# Nanobody mutations at the interface with a bacterial chalcone isomerase domain-containing protein

The starting design is a 122-residue nanobody modelled against a mostly helical surface of a bacterial chalcone isomerase domain-containing protein. All structures and binding effects here are predictions, and none has been measured.

Target: MHLSKLLLAGFVAFSFSAAAPAATVELHGVKIEDSVTVGGAKLQLNGVGTRYKGPFKVYVGDLYTTKKVASLDELIAVPGPKRLSMTMLREIEAGPFGKLLTRGVEDNVPKTEMSKLVPGLIRMGDIFTANKVLNPGEVITLDWIPGTGMVVTAKGKVQGEPFKEPEFFKAMMSIWFGPVPADFKLKDALLGIK

Starting nanobody: EVQLLESGGGLVQPGGSLRLSCAASGFFFNAPVLSWVRQAPGKGPEWVSGILVPINFPYYADSVKGRFTISRDNSKNTLYLQMNSLRAEDTAVYYCAKATKASGDSLYFDYRGQGTLVTVSS

This is the structural model for those sequences.
Amino acid sequence: MHLSKLLLAGFVAFSFSAAAPAATVELHGVKIEDSVTVGGAKLQLNGVGTRYKGPFKVYVGDLYTTKKVASLDELIAVPGPKRLSMTMLREIEAGPFGKLLTRGVEDNVPKTEMSKLVPGLIRMGDIFTANKVLNPGEVITLDWIPGTGMVVTAKGKVQGEPFKEPEFFKAMMSIWFGPVPADFKLKDALLGIK
Amino acid sequence: EVQLLESGGGLVQPGGSLRLSCAASGFFFNAPVLSWVRQAPGKGPEWVSGILVPINFPYYADSVKGRFTISRDNSKNTLYLQMNSLRAEDTAVYYCAKATKASGDSLYFDYRGQGTLVTVSS
């Protein structure tokens, strides 16, 4: 049998695609998935970083988007859902934390637009006050879902009704991604700028 | 019993000024927003100005922006409204109020005093 077997040479070696390794990031003992599903859409990890207060690690932040973004304007413009997630690394009183978020909005939003945000900022403050204390490992998410609005989850539970105004979502995101961010290193890390 | 006492109203010419005060006891000043609400004769209540208490941020209705200034003295449990460049359409009974809840894009204000009458007439 000689011969006609030559045609099987080489061709049978079907190239396997090298499987991309699972891009699970771990930061301070928090596992961060490279993708999540939000509002029926698959999101990619945009960036992950640590919020510090002095020498203390406060939370791990992670941002998920449908496409990579490098600025607040790009984050708002990219189609589809978005998730900002915060995993606590230490015990934090939720009321004071909520107050810092409200100041973060004031620091990044023109005064002429602040009055429109007041009802949403009160609701956000009430969410934090009702949760009292945030313990290590507890998670807060801010999910923008087109057609629904911004959904807040804390301790695995949805917190009230969605915040429907896109302007309120942008104002909330400005705390991390605006010109006066909560933490400049965290901003760069979440935007994949390192 | 919670007591609210608005004062400082009166009769004033157009372009004049008045300063309103609201003295209140206890829990009234623990609200997330403290405000002034006014009611003109034959009309419904109109929100005028408020302070977002946690960050002490004053904000105003468009009709009074630039003319009115809201402030408070927490040590005296007193809310103020400085009203300048008064106009006839500012004629109303003025009440101090607090937010009772936030729902969606709306706030509901609770006011219980007798108010103070401001009359702007030439």

Numbering runs sequentially along each chain, not by an antibody scheme. In CDR1, Pro32 and Val33 rest against target Ile122. In CDR2, Leu52, Ile55, Phe57 and Tyr59 cover a stretch from target Thr102 to Val118. CDR3 sets Ala102 against target Arg123 and Leu107 against target Pro119 and Ile122, while its Asp105 lies near another negative charge, target Glu165.

Each mutant changes one nanobody residue in the best design so far, and only favored mutations are carried forward.

## Glutamine in place of Ile55

Ile55 in CDR2 nestles against target Thr102, Arg103 and Glu106. Glutamine is strongly disfavored by the calculation, which finds no reliable binding pose. Although these target residues are polar, their carbon atoms probably form a patch that suits a hydrocarbon better than an amide.

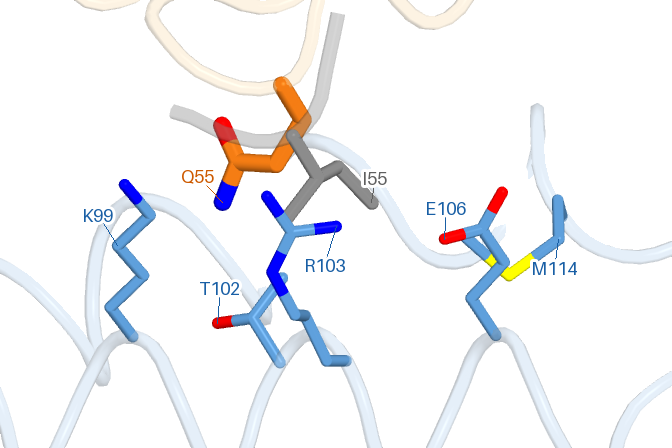
Glutamine (orange) in place of Ile55 (gray), overlaid on the earlier pose, with target residues including Thr102, Arg103 and Glu106 in blue. Each close-up shows one of several predicted models, with close polar atoms joined by dashes; the description keeps to bonds found in a majority of the models.

## Leucine in place of Ile55

This mutant offers an isomer of isoleucine to the same three target residues. It is predicted to diminish binding, and its placement is uncertain. Leucine is similarly hydrophobic, so the position of the branch seems to matter.

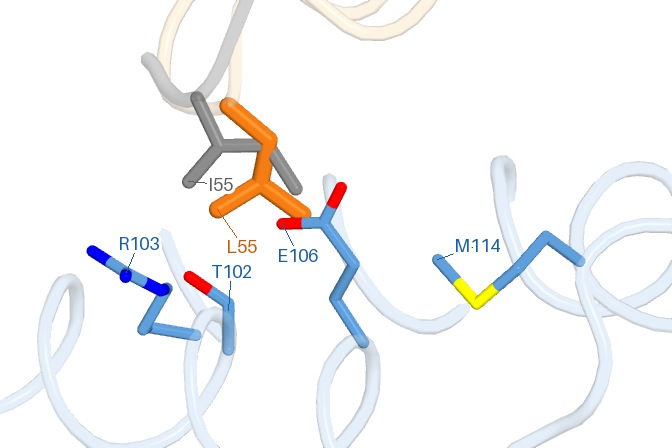
Leucine in place of Ile55, beside target Thr102, Arg103 and Glu106.

## Phenylalanine in place of Ile55

Here an aromatic ring replaces the side chain touching target Thr102, Arg103 and Glu106. The mutation is expected to hurt badly. No dependable pose emerges, perhaps because the ring is too bulky for the space.

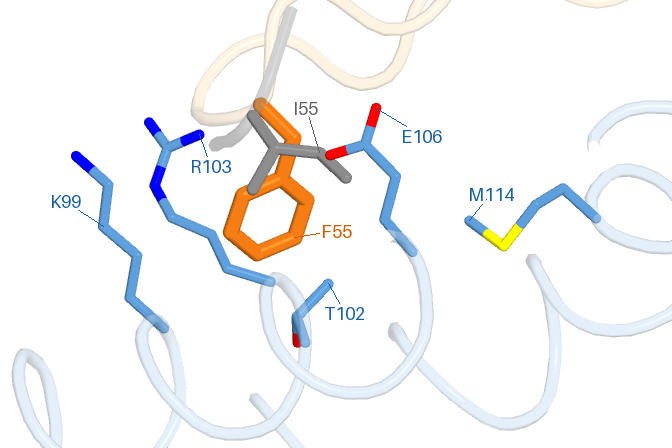
Phenylalanine in place of Ile55, overlaid on the earlier pose near target Thr102, Arg103 and Glu106.

## Lysine in place of Ser106

Ser106 in CDR3 only grazes target Pro119. Lysine is predicted to boost binding, and this mutant becomes the best design so far. The lysine makes the same glancing contact, so its direct interactions do not explain the gain.

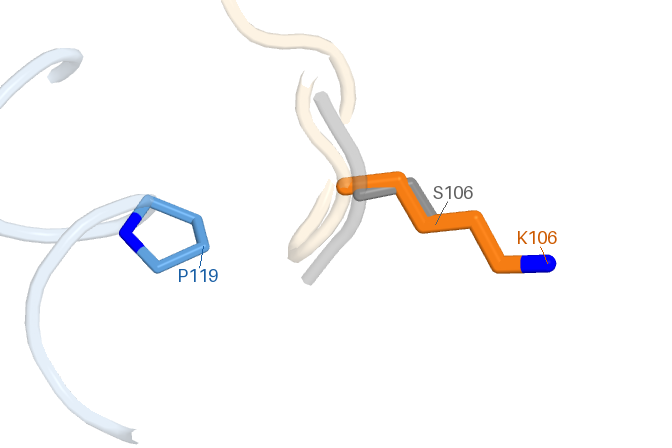
Lysine in place of Ser106, near target Pro119.

## Glutamate in place of Phe57

In the design carrying Lys106, Phe57 of CDR2 lies against target Glu106, Lys111 and Met114. Glutamate is predicted to be highly deleterious, leaving no trustworthy pose. It likely gives up nonpolar contact with the methionine while bringing a negative charge toward the target's own glutamate.

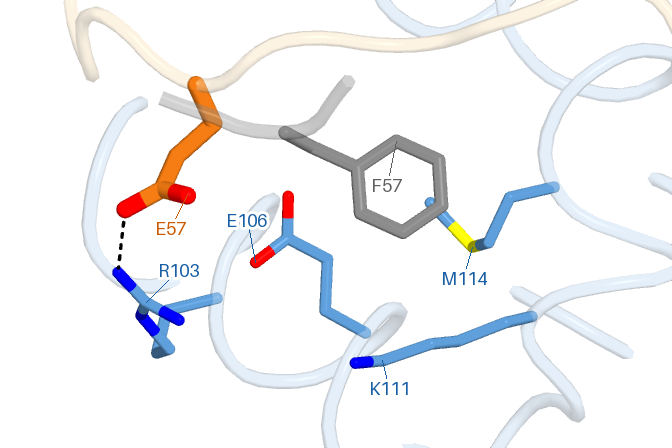
Glutamate in place of Phe57, with target Glu106, Lys111 and Met114.

## Glutamine in place of Leu52

Leu52 in CDR2 presses on target Val118. The calculation heavily disfavors glutamine and cannot place the nanobody with confidence. An amide beside a valine would probably shed water without gaining a hydrogen bond in return.

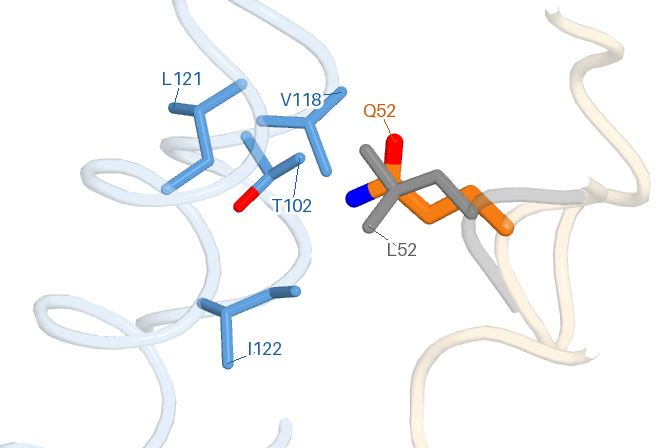
Glutamine in place of Leu52, overlaid on the earlier pose near target Val118, Leu121 and Ile122.

## Leucine in place of Phe57

A smaller hydrophobic side chain replaces the ring that contacts target Glu106, Lys111 and Met114. This is expected to hurt, though less than glutamate. The pose is unsettled, but the ranking suggests that nonpolar character helps and that the ring's breadth adds something more.

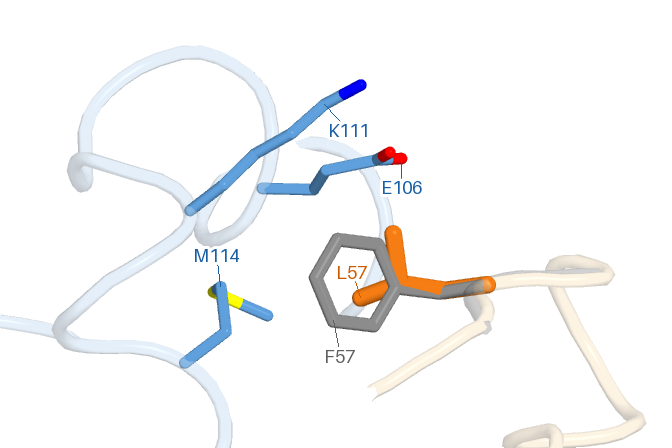
Leucine in place of Phe57, with target Glu106, Lys111 and Met114.

## Arginine in place of Tyr59

Tyr59 in CDR2 covers target Ser115 and Val118. Arginine is predicted to diminish binding sharply, and no clear pose results. A charged group may be poorly suited to a patch where neither partner offers an opposite charge.

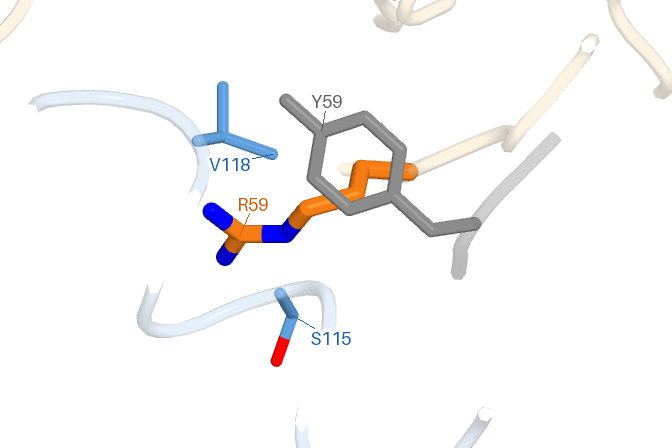
Arginine in place of Tyr59, beside target Ser115 and Val118.

## Phenylalanine in place of Lys106

The nanobody's Lys106 just brushes target Pro119. Phenylalanine is disfavored by the calculation, so lysine stays. The ring finds no lasting target contact, and elsewhere a backbone hydrogen bond between nanobody Pro54 and target Lys99 disappears. This position may face mostly solvent, where lysine is more comfortable.

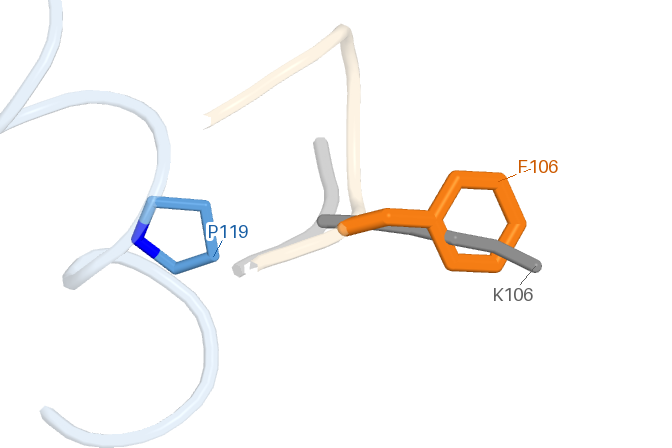
Phenylalanine in place of Lys106, near target Pro119.

## Leucine in place of Ile55, with Lys106 present

In the best design so far, Ile55 touches target Thr102, Arg103 and Glu106 and also makes a backbone hydrogen bond with that arginine. Leucine is predicted to be severely deleterious in this setting. Its pose is again uncertain, and a loss in both backgrounds supports a preference for isoleucine's shape.

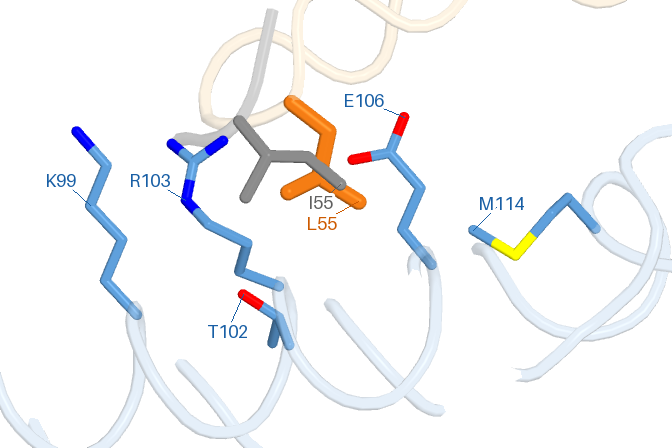
Leucine in place of Ile55, with target Lys99, Thr102, Arg103 and Glu106.

## Valine in place of Tyr59

This mutation puts a short, branched side chain where tyrosine meets target Ser115 and Val118. It is expected to hurt a great deal. There is no reliable pose to inspect, but valine is plausibly too short to reach those partners.

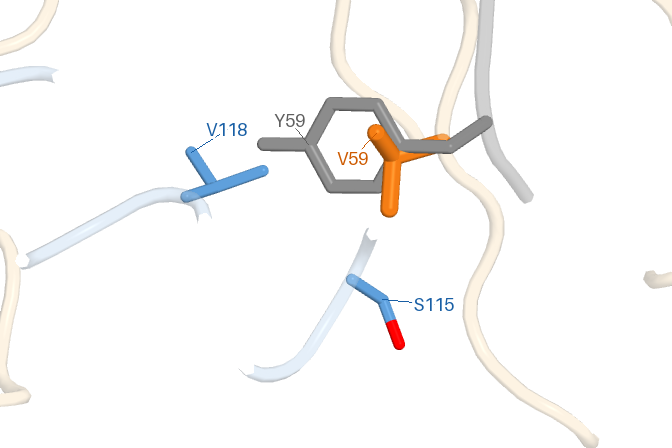
Valine in place of Tyr59, beside target Ser115 and Val118.

## Tyrosine in place of Ala102

Ala102 in CDR3 touches target Ile122 in the best design so far. Tyrosine is predicted to diminish binding. It nevertheless contacts target Ile122, Arg123 and Asp126, forming a hydrogen bond with the aspartate. These contacts do not account for the loss, although fitting the ring in might strain the loop.

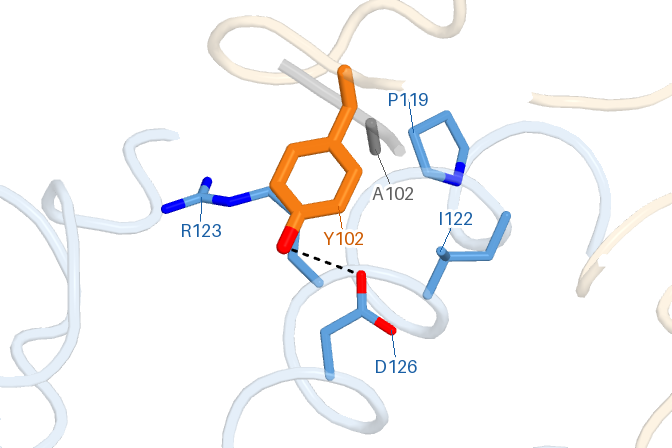
Tyrosine in place of Ala102, with target Ile122, Arg123 and Asp126.

## Methionine in place of Tyr59

A flexible, nonpolar chain replaces the ring over target Ser115 and Val118. The calculation disfavors it, though less than arginine or valine. Methionine keeps both contacts, which suggests that a long, uncharged side chain can partly stand in for the flat ring.

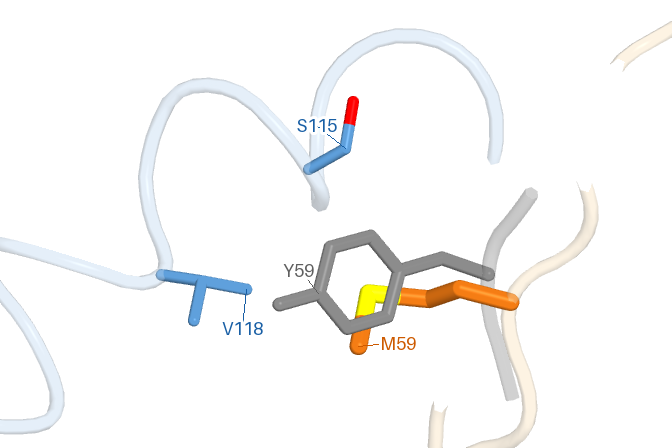
Methionine in place of Tyr59, beside target Ser115 and Val118.

## Tyrosine in place of Leu107

Leu107 in CDR3 sits against target Pro119 and Ile122. Tyrosine is predicted to be very deleterious, and the complex has no well-defined arrangement. The larger, hydroxyl-tipped ring may crowd this hydrophobic spot.

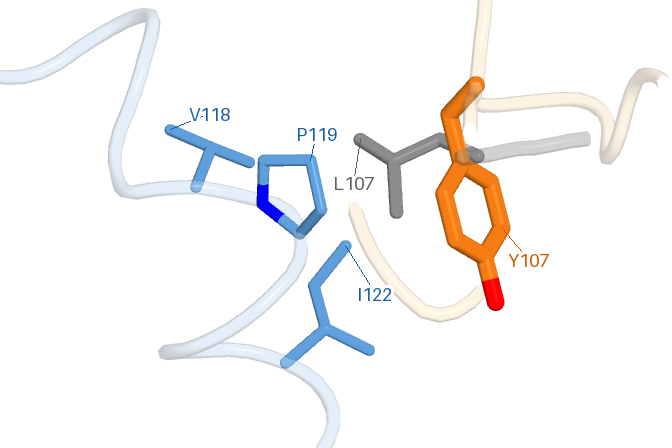
Tyrosine in place of Leu107, with target Val118, Pro119 and Ile122.

## Glycine in place of Leu107

Glycine removes the side chain that meets target Pro119 and Ile122. It is predicted to diminish binding greatly, with no convincing pose. Lost packing and a looser loop are both plausible causes, and the two mutants here point to a need for a medium-sized hydrophobic residue.

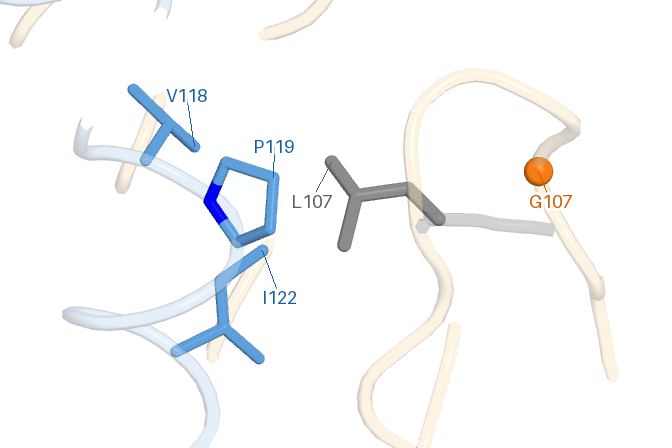
Glycine in place of Leu107, with target Val118, Pro119 and Ile122.

## Serine in place of Pro32

Pro32 in CDR1 leans on target Ile122. Serine is strongly disfavored by the calculation, and the nanobody's position becomes uncertain. A small, polar side chain probably offers the isoleucine too little hydrocarbon surface.

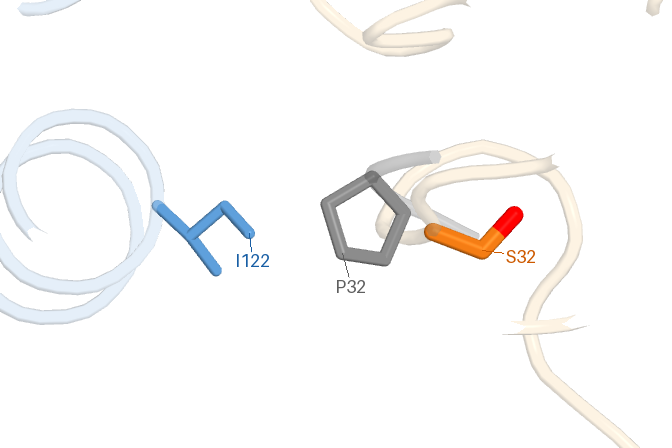
Serine in place of Pro32, next to target Ile122.

## Isoleucine in place of Pro54

Pro54 in CDR2 makes a backbone hydrogen bond with target Lys99. Isoleucine is expected to help, and it joins Lys106 in the best design so far. The hydrogen bond gives way to packing against the same target lysine, whose long carbon chain likely makes a good nonpolar partner.

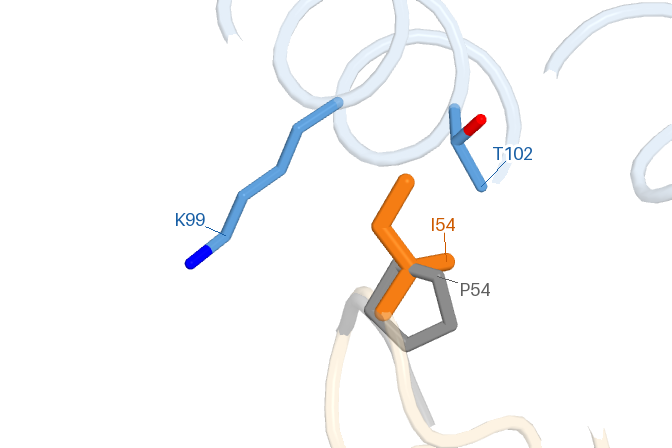
Isoleucine in place of Pro54, with target Lys99 and Thr102.

## Lysine in place of Pro32

With Ile54 and Lys106 in the nanobody, Pro32 still rests on target Ile122. Lysine is predicted to boost binding greatly and is kept. It preserves that contact and adds a salt bridge to target Asp126. Its methylene groups probably supply the surface that serine lacks, while its charged tip reaches the aspartate.

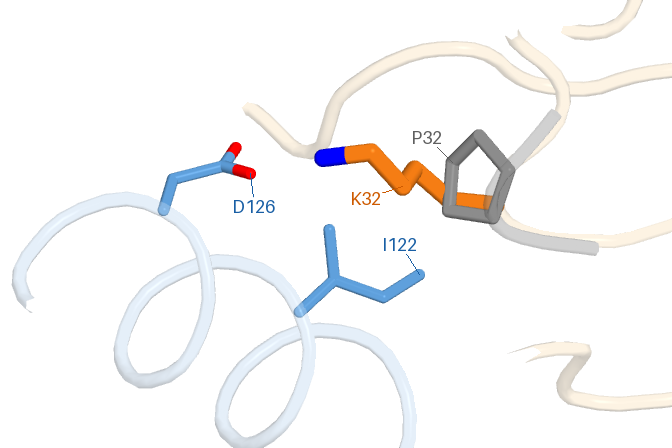
Lysine in place of Pro32, with target Ile122 and Asp126.

## The best design and what this target wants

The best design overall carries lysine in place of Pro32, isoleucine in place of Pro54 and lysine in place of Ser106. The calculation favors it over the start by a wide margin and models its interface with confidence.

Final nanobody: EVQLLESGGGLVQPGGSLRLSCAASGFFFNAKVLSWVRQAPGKGPEWVSGILVIINFPYYADSVKGRFTISRDNSKNTLYLQMNSLRAEDTAVYYCAKATKASGDKLYFDYRGQGTLVTVSS

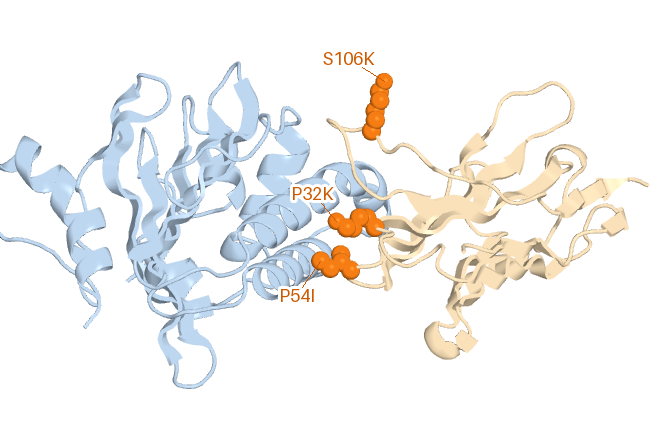
The final complex, with the target pale blue, the nanobody pale orange and its changed side chains Lys32, Ile54 and Lys106 as orange spheres.

The predictions favor closely fitted nonpolar side chains along the target's helices. In CDR2, that means Ile55 against target Thr102, Arg103 and Glu106, and Leu52 against target Val118 and Ile122. Aromatic rings fare best at nanobody position 57, over target Glu106, Lys111 and Met114, and at position 59, over target Ser115 and Val118. In CDR3, medium-sized Leu107 suits target Pro119 and Ile122.

Around this core, the predictions favor Ile54 against target Lys99, and Lys32 to lie along target Ile122 while pairing with target Asp126. They also prefer alanine to tyrosine at nanobody position 102, and lysine to serine or phenylalanine at position 106, though contacts explain neither preference.

They argue against glutamine or charged replacements in the CDR2 core, against changing the size or branching of the fitted side chains, and against assuming that more contacts make a better design.